Nanobody substitutions against a CarD-like/TRCF domain protein

The target is a CarD-like/TRCF RNAP-interacting domain-containing protein from unclassified Candidatus Fermentibacteria, possibly a single domain of it: MRFLVSDMVVHPIHGAGTISEISVKNISGECTECVVVDLMVGNAGVLLPVDSLEDTGLRHIVDESTLDAALGMLADKPRELPGDWRRRIENLRERVHSGDPRLVATAVRDIVARAGHSKVNPSEKRVLSEAIGVLAGEVALVKKMDVTTARRLVERRAGVHPDV

The starting binder is a 113-residue nanobody (VHH): QVQLQESGGGLVQAGGSLRLSCAASGNTRGLLIMGWYRQAPGKEREFVAAIDDDGDPFYADSVKGRFTISRDNAKNTVYLQMNSLKPEDTAVYYCASIDTSYWGQGTQVTVSS

Structure prediction before any mutation:
């Protein structure tokens, strides 16, 4: 997959953003061609070496129909998460870092469902926050809205009350 | 399937007001986030305002304080009250079910100087 300046992209871990620059950078004494992604969440830039982009899992934003399907899955019947908390976190992180917004949506759905009847530990809360952020960033780019509105959309579909 | 029909567009002088309506019909259960986008000639479609089913509104910075979004769930209708209109507000205004990507046909709003 080839990337160009102004492309709207998603990093599986850092979330959605726009490529602002492709240039040679000096990294620890080595000149390396890099992509700079300006993230939707946090207004920060991420520097990614071009040679590592496939290993990183960087992708273009999905089309609107794929995103709508992911948003729909937020309200689907939840699946039971593993009882062991370490296996539970591993399962959720695999989905959130998968690069597939539908799998990310299922992670949000299942953590929210668990929070309704069980204690949610700090690691699960961080995964939930990360997953919502990744989806919200992509929603913002695809639906052409600010990230705050996009987060509200995701939270509303998932049945999460907004944090104010 | 959901159908969205806008009405209330037209020509108005700068400083004037218009009220847009968007009537939803068909399978309207689960229309959680409704809103408005607009597209001026030669520009990309841009977000204007949204409202959830609890009535909590969100606005683009360019319209805050001038536009008010509201909804009547019993009538499946969303309203956009546009006050203090400027020539820069001239666009085709589209109603949308934002989280499911249903769109109206658009209604023209023209603000003369």
């Amino acid at each position: 997959m080839r990337f160009l300046v102004s492309d709207m992209v998603v990093h599986p871990i850092h979330g959605a953003g726009t490529i602002s620059e492709i240039s040679v950078k000096n990294i620890s004494g080595e000149c390396t061609e890099c992509v700079v992604v300006d993230l939707m969440v946090g207004n920060a830039g991420v520097l990614l070496p071009v040679d590592s982009l496939e290993d990183t899992g960087l992708r273009h934003i999905v089309d609107e129909s794929t995103l709508d399907a992911a948003l729909g899955m937020l309200a689907d019947k939840p699946r039971e998460l593993p009882g062991d908390w370490r296996r539970r976190i591993e399962n959720l992180r695999e989905r959130v870092h998968s690069g597939d917004p539908r799998l990310v949506a299922t992670a949000v759905r299942d953590i929210v469902a668990r929070a309704g009847h069980s204690k949610v530990n700090p690691s699960e809360k961080r995964v939930l926050s990360e997953a919502i952020g990744v989806l919200a960033g992509e929603v913002a780019l695809v639906k052409k809205m600010d990230v705050t509105t996009a987060r509200r959309l995701v939270e509303r579909r998932a049945g999460v009350h907004p944090d104010v | 399937q959901v159908q969205l029909q806008e009405s209330g567009g037209g020509l108005v002088q700068a400083g004037g007001s218009l009220r847009l309506s968007c009537a939803a019909s068909g399978n309207t259960r689960g229309l959680l986030i409704m809103g408005w986008y607009r597209q001026a000639p030669g520009k990309e479609r841009e977000f204007v305002a949204a409202i959830d089913d609890d009535g909590d509104p969100f606005y683009a910075d360019s319209v805050k304080g001038r536009f008010t979004i509201s909804r009547d769930n019993a009538k499946n209708t969303v309203y956009l009250q546009m006050n203090s209109l400027k020539p820069e507000d001239t666009a085709v205004y589209y109603c949308a079910s934002i989280d499911t990507s249903y769109w109206g046909q658009g209604t023209q709003v023209t603000v003369s100087s």

The site is mostly helical. One target helix presents Thr149 and Leu153 alongside the basic Arg152, Arg156 and Arg157, facing the binder's three CDR loops. Target Lys143, Lys144 and Met145 meet binder framework residues Tyr37, Glu44 and Phe47, while target Glu64 and Asp68 lie beside CDR3. Numbering is sequential along each chain and follows no antibody scheme.

All structures and binding changes here come from computational prediction, with no laboratory measurement. Each candidate is made from, and compared with, the best design so far, called the parent.

S101R, in CDR3, is strongly disfavored by the calculation. In the starting design, binder Ser101 hydrogen bonds to target Glu64, Asp68 and Lys143. Arginine might seem to suit the two acids, but it probably needs more room and would bring positive charge near the lysine. The candidate cannot be placed reliably on the target, so this remains an inference. Serine stays.

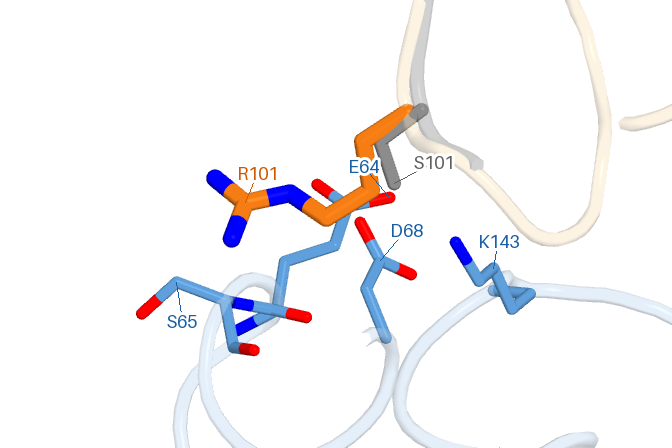
S101R laid onto the parent's pose near target Glu64, Asp68 and Lys143, with the old side chain gray, the new one orange and target residues blue. These views use one predicted model apiece and draw its polar contacts as dashes; the text counts only contacts that most of the models share.

L32I in CDR1 and D56E in CDR2 together give a better predicted binder. Binder Leu32 rests against target Arg157, and isoleucine touches Arg156 as well. At position 56, the longer glutamate keeps the salt bridge to target Arg152. Either broader packing or an easier reach for the acid could account for the gain, and both substitutions pass into the new parent.

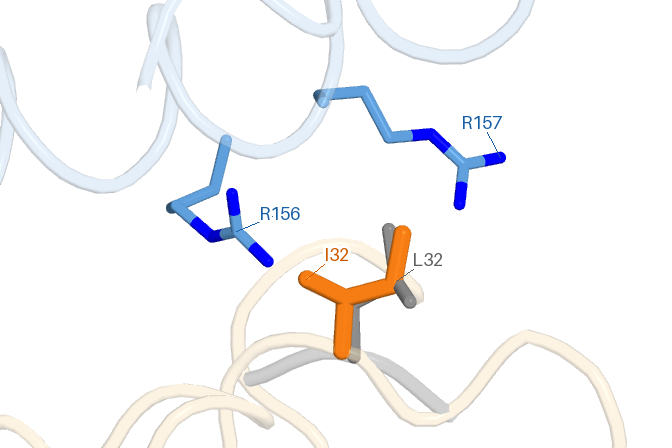
L32I beside target Arg156 and Arg157.

G30E, in CDR1, leaves predicted binding about the same. Binder Gly30 only grazes target Arg157, and glutamate does no more. Although the charges are complementary, no salt bridge forms, and the parent keeps its glycine.

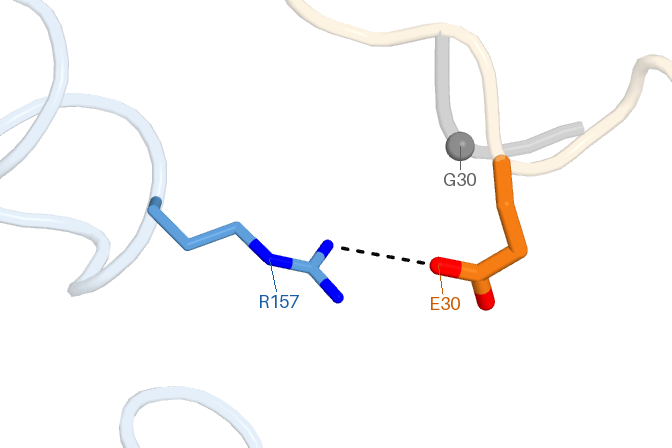
G30E near target Arg157.

A candidate combining I33Y in CDR1 with D52Y in CDR2 ranks far worse. In the parent, binder Ile33 lies against target Leu153 and Arg156, and binder Asp52 pairs with target Arg152. Two aromatic rings may crowd the helix, but the model finds no dependable arrangement for the complex, and the two effects cannot be separated. Neither substitution is kept.

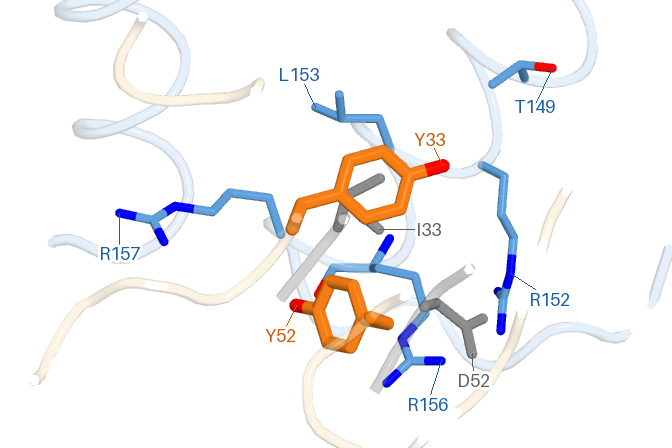
I33Y and D52Y with target Arg152, Leu153 and Arg156.

With I98T and S101T, both in CDR3, the nanobody is much less likely to bind, by the model. Binder Ile98 sits against target Met145 and Leu153 and makes a backbone hydrogen bond to Lys143. Threonine offers less nonpolar surface there, while at 101 it adds a methyl group amid the serine's hydrogen bonds. Either could be costly, and there is no trustworthy pose to consult. The parent is unchanged.

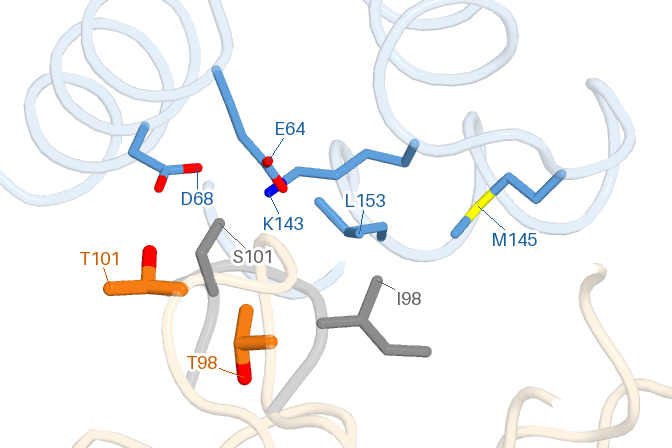
I98T and S101T laid onto the parent's pose, with target Glu64, Asp68, Lys143, Met145 and Leu153.

F58L, in CDR2, is predicted to impair binding. The ring of binder Phe58 covers target Thr148, Thr149 and Arg152, whereas leucine reaches only the threonines. A hydrogen bond between binder Ser101 and target Glu64 also disappears. Aromatic rings pack well against arginine, which may be why a smaller aliphatic side chain falls short. Phenylalanine is retained.

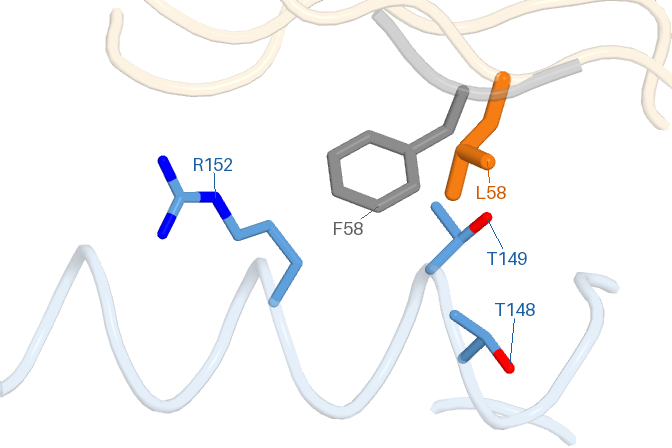
F58L beside target Thr148, Thr149 and Arg152.

D54E, also in CDR2, is favored by the calculation. Binder Asp54 forms a salt bridge with target Arg156, while glutamate lies along that arginine and bridges to target Arg152. The charge is the same, so the benefit plausibly comes from the reach and packing of an extra methylene. This candidate becomes the parent.

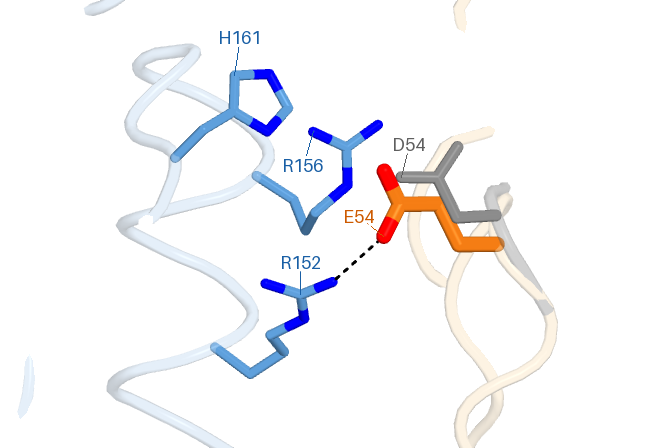
D54E with target Arg152, Arg156 and His161.

D52N ranks about level with the parent. Binder Asp52 pairs with target Arg152, and the neutral asparagine instead leans on target Arg156. Elsewhere, binder Glu54 loses its bridge to Arg152 and CDR3 loses some packing, while binder Ile32 picks up contact with target Arg157. The charge at 52 appears dispensable when size is preserved, but with no gain, aspartate stays.

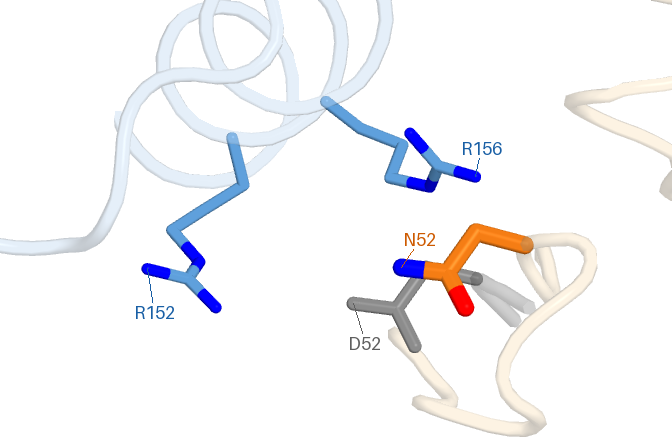
D52N near target Arg152 and Arg156.

I98Y makes a far poorer predicted binder. The parent's isoleucine fits against the nonpolar side chains of target Met145 and Leu153, and with tyrosine the model cannot settle on a binding position. A long, rigid ring with a polar tip probably fits this patch badly. Made alone, this substitution shows that position 98 is sensitive in its own right, and it is dropped.

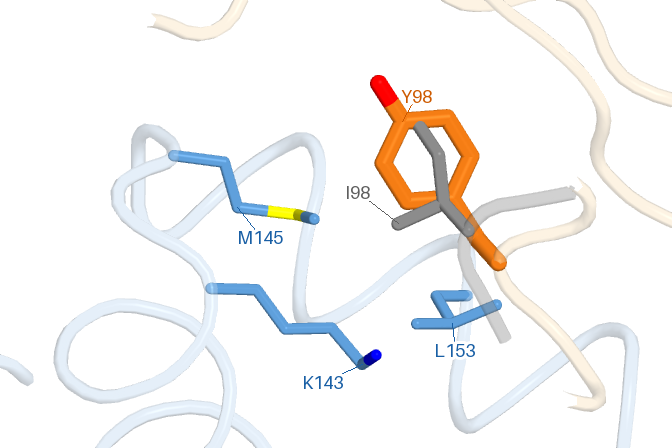
I98Y with target Lys143, Met145 and Leu153.

Y59N, in CDR2, makes no appreciable difference to the calculation. Binder Tyr59 merely brushes target Asp146, and asparagine has no consistent contact. Unlike its neighbor Phe58, this aromatic residue seems to contribute little to the interface. The substitution is not carried forward.

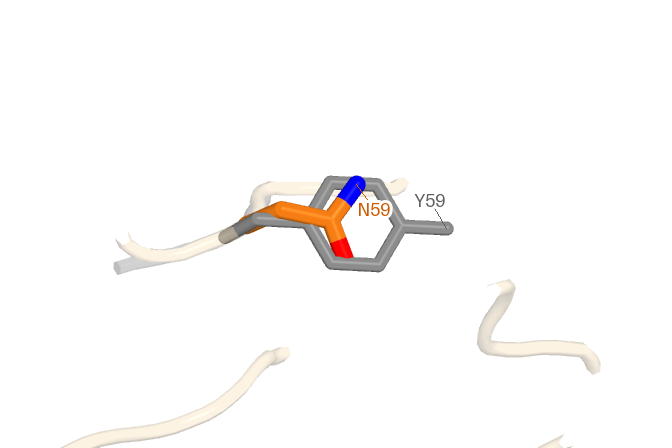
Y59N, with no target residue close enough to be drawn.

I33M, in CDR1, is predicted to improve binding greatly. Isoleucine contacts target Leu153 and Arg156, whereas methionine keeps Leu153 and extends to Thr149 and Arg152. Binder Asp52 now rests on Arg156, and binder Asp99 loses its packing against target Arg157. A flexible, unbranched side chain probably follows the helix surface more closely than a branched one. Met33 joins the parent.

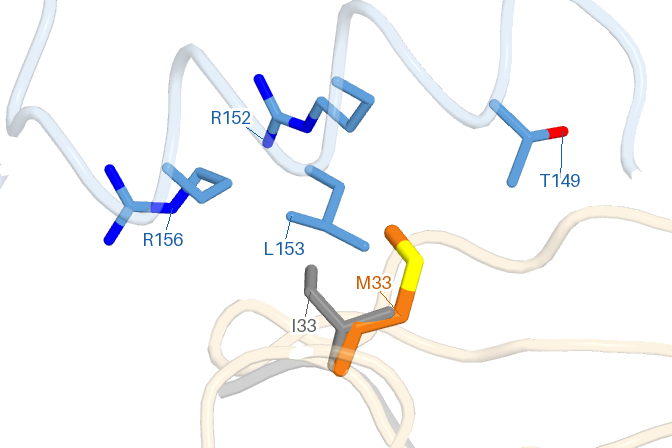
I33M with target Thr149, Arg152, Leu153 and Arg156.

E54M is neither favored nor disfavored by the calculation. In this parent, binder Glu54 forms salt bridges with target Arg152 and Arg156. Methionine gives up both but still lies against Arg156. Taken with D54E, this suggests that length and packing matter more than charge at 54, perhaps because neighboring binder acids already pair with the arginines. Glutamate remains.

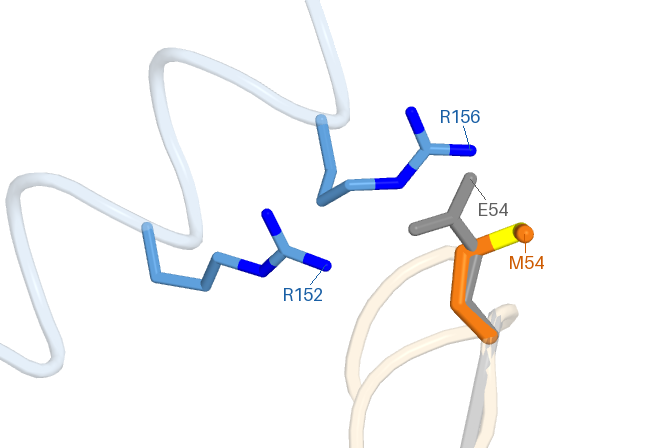
E54M beside target Arg152 and Arg156.

T100P, in CDR3, ranks worse. Binder Thr100 has only a glancing contact with target Asp68, and proline just skims that residue and target Arg157. The neighbors change more: binder Ile98 loses contact with target Leu153, and binder Asp99 meets target Leu71 while approaching the like charge of Asp68. Proline's constrained backbone may be reshaping the loop, and the substitution is set aside.

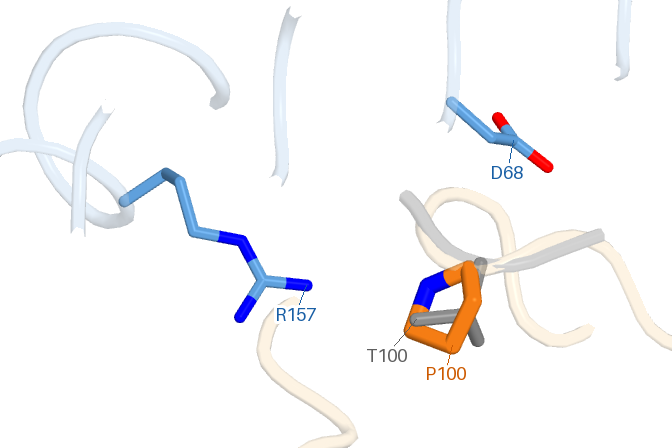
T100P near target Asp68 and Arg157.

D52E with E54D, which swaps the lengths of two CDR2 acids, is heavily disfavored by the calculation. Binder Glu52 bridges to both target Arg152 and Arg156, while binder Asp54 retains only its bridge to Arg156. Binder Met33 loses its packing against Arg152, as does binder Ile98 against target Leu153. With net charge unchanged, poorer packing is a plausible cause. Aspartate at 54 ranks below glutamate in an earlier parent, but its share of this loss is unknown. Neither substitution is adopted.

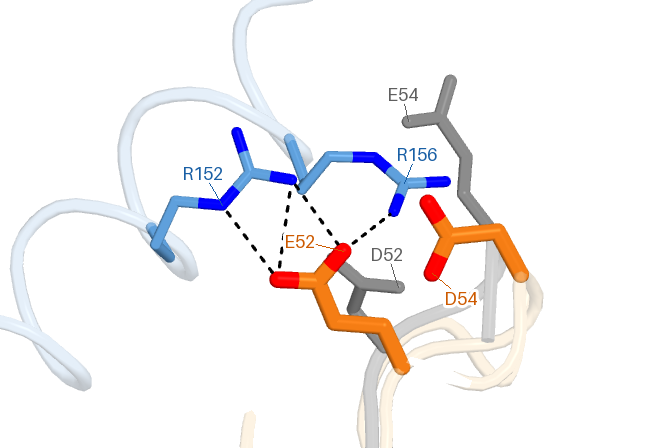
D52E and E54D with target Arg152 and Arg156.

D99E, in CDR3, leaves the nanobody about as likely to bind, by the model. Both acids touch target Leu153, but glutamate lacks the salt bridge to target Arg157. Binder Ile32 gains contact with Leu153 as binder Ile98 loses it. The bridge seems either to matter little or to be offset by the rearrangement, and the parent keeps Asp99.

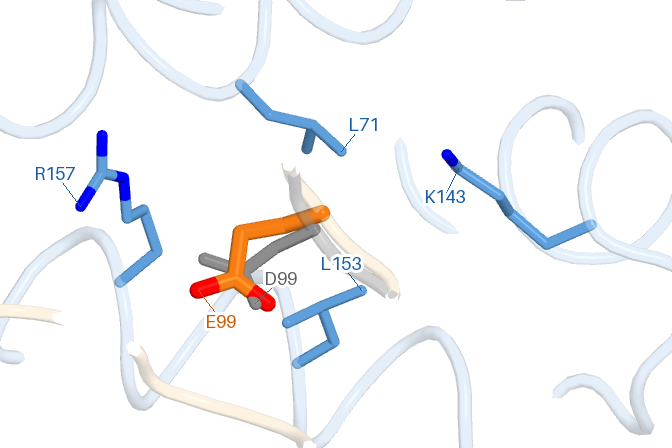
D99E with target Leu71, Lys143, Leu153 and Arg157.

Pairing G30W with I98Q yields a much poorer predicted binder. In the parent, Gly30 is peripheral, while Ile98 nestles against target Lys143, Met145 and Leu153. The candidate has no reliable pose. A polar amide on that largely nonpolar patch is a reasonable suspect, given the sensitivity of position 98, though the bulky tryptophan may also contribute. Both are discarded.

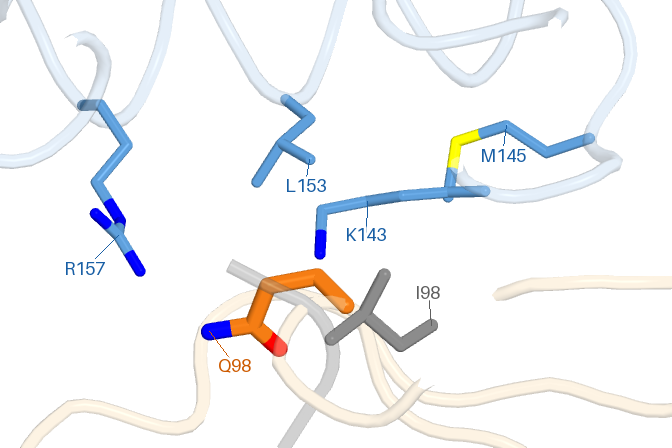
I98Q with target Lys143, Met145, Leu153 and Arg157.

The best design overall carries L32I, I33M, D54E and D56E, ranks far better than the start and has a confidently predicted interface: QVQLQESGGGLVQAGGSLRLSCAASGNTRGLIMMGWYRQAPGKEREFVAAIDDEGEPFYADSVKGRFTISRDNAKNTVYLQMNSLKPEDTAVYYCASIDTSYWGQGTQVTVSS

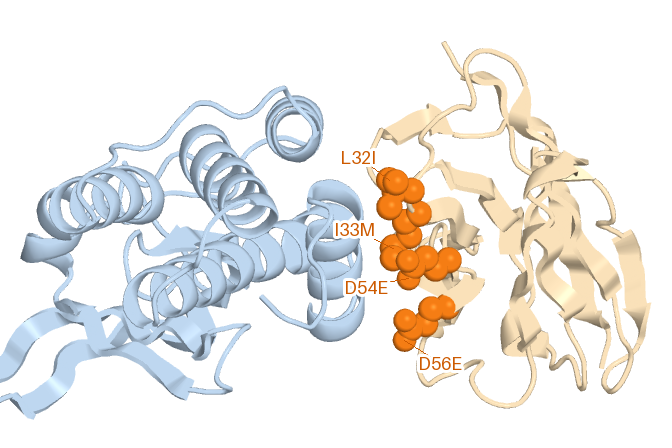
The whole final complex, with the target pale blue, the binder pale orange and side chains that differ from the start as orange spheres.

Against this target, the predictions favor close nonpolar packing along the arginine-rich helix, bordered by acids. On the binder, that means a flexible methionine at 33 against target Thr149, Arg152 and Leu153, an aromatic ring at 58 against Thr149 and Arg152, and isoleucine at 98 against Met145 and Leu153. Binder acids at 52, 53, 54 and 56 face target Arg152 and Arg156, where fit appears to count for more than any one salt bridge: position 54 does well with a longer side chain, and 52 accepts aspartate or the similarly sized asparagine. Binder Ile32 and Glu56 are supported only as a pair.

The predictions also favor keeping the small binder Ser101 among target Glu64, Asp68 and Lys143. The framework contacts of binder Tyr37, Glu44 and Phe47 persist but are untested, and the peripheral positions 30 and 59 offer no gain in the forms tried. The changes to avoid, by the model, are replacing Ile98 with a bulky or possibly a polar residue, putting arginine at 101, trading the ring at 58 for leucine, introducing proline at 100, placing tyrosines at both 33 and 52, and swapping the acid lengths at 52 and 54.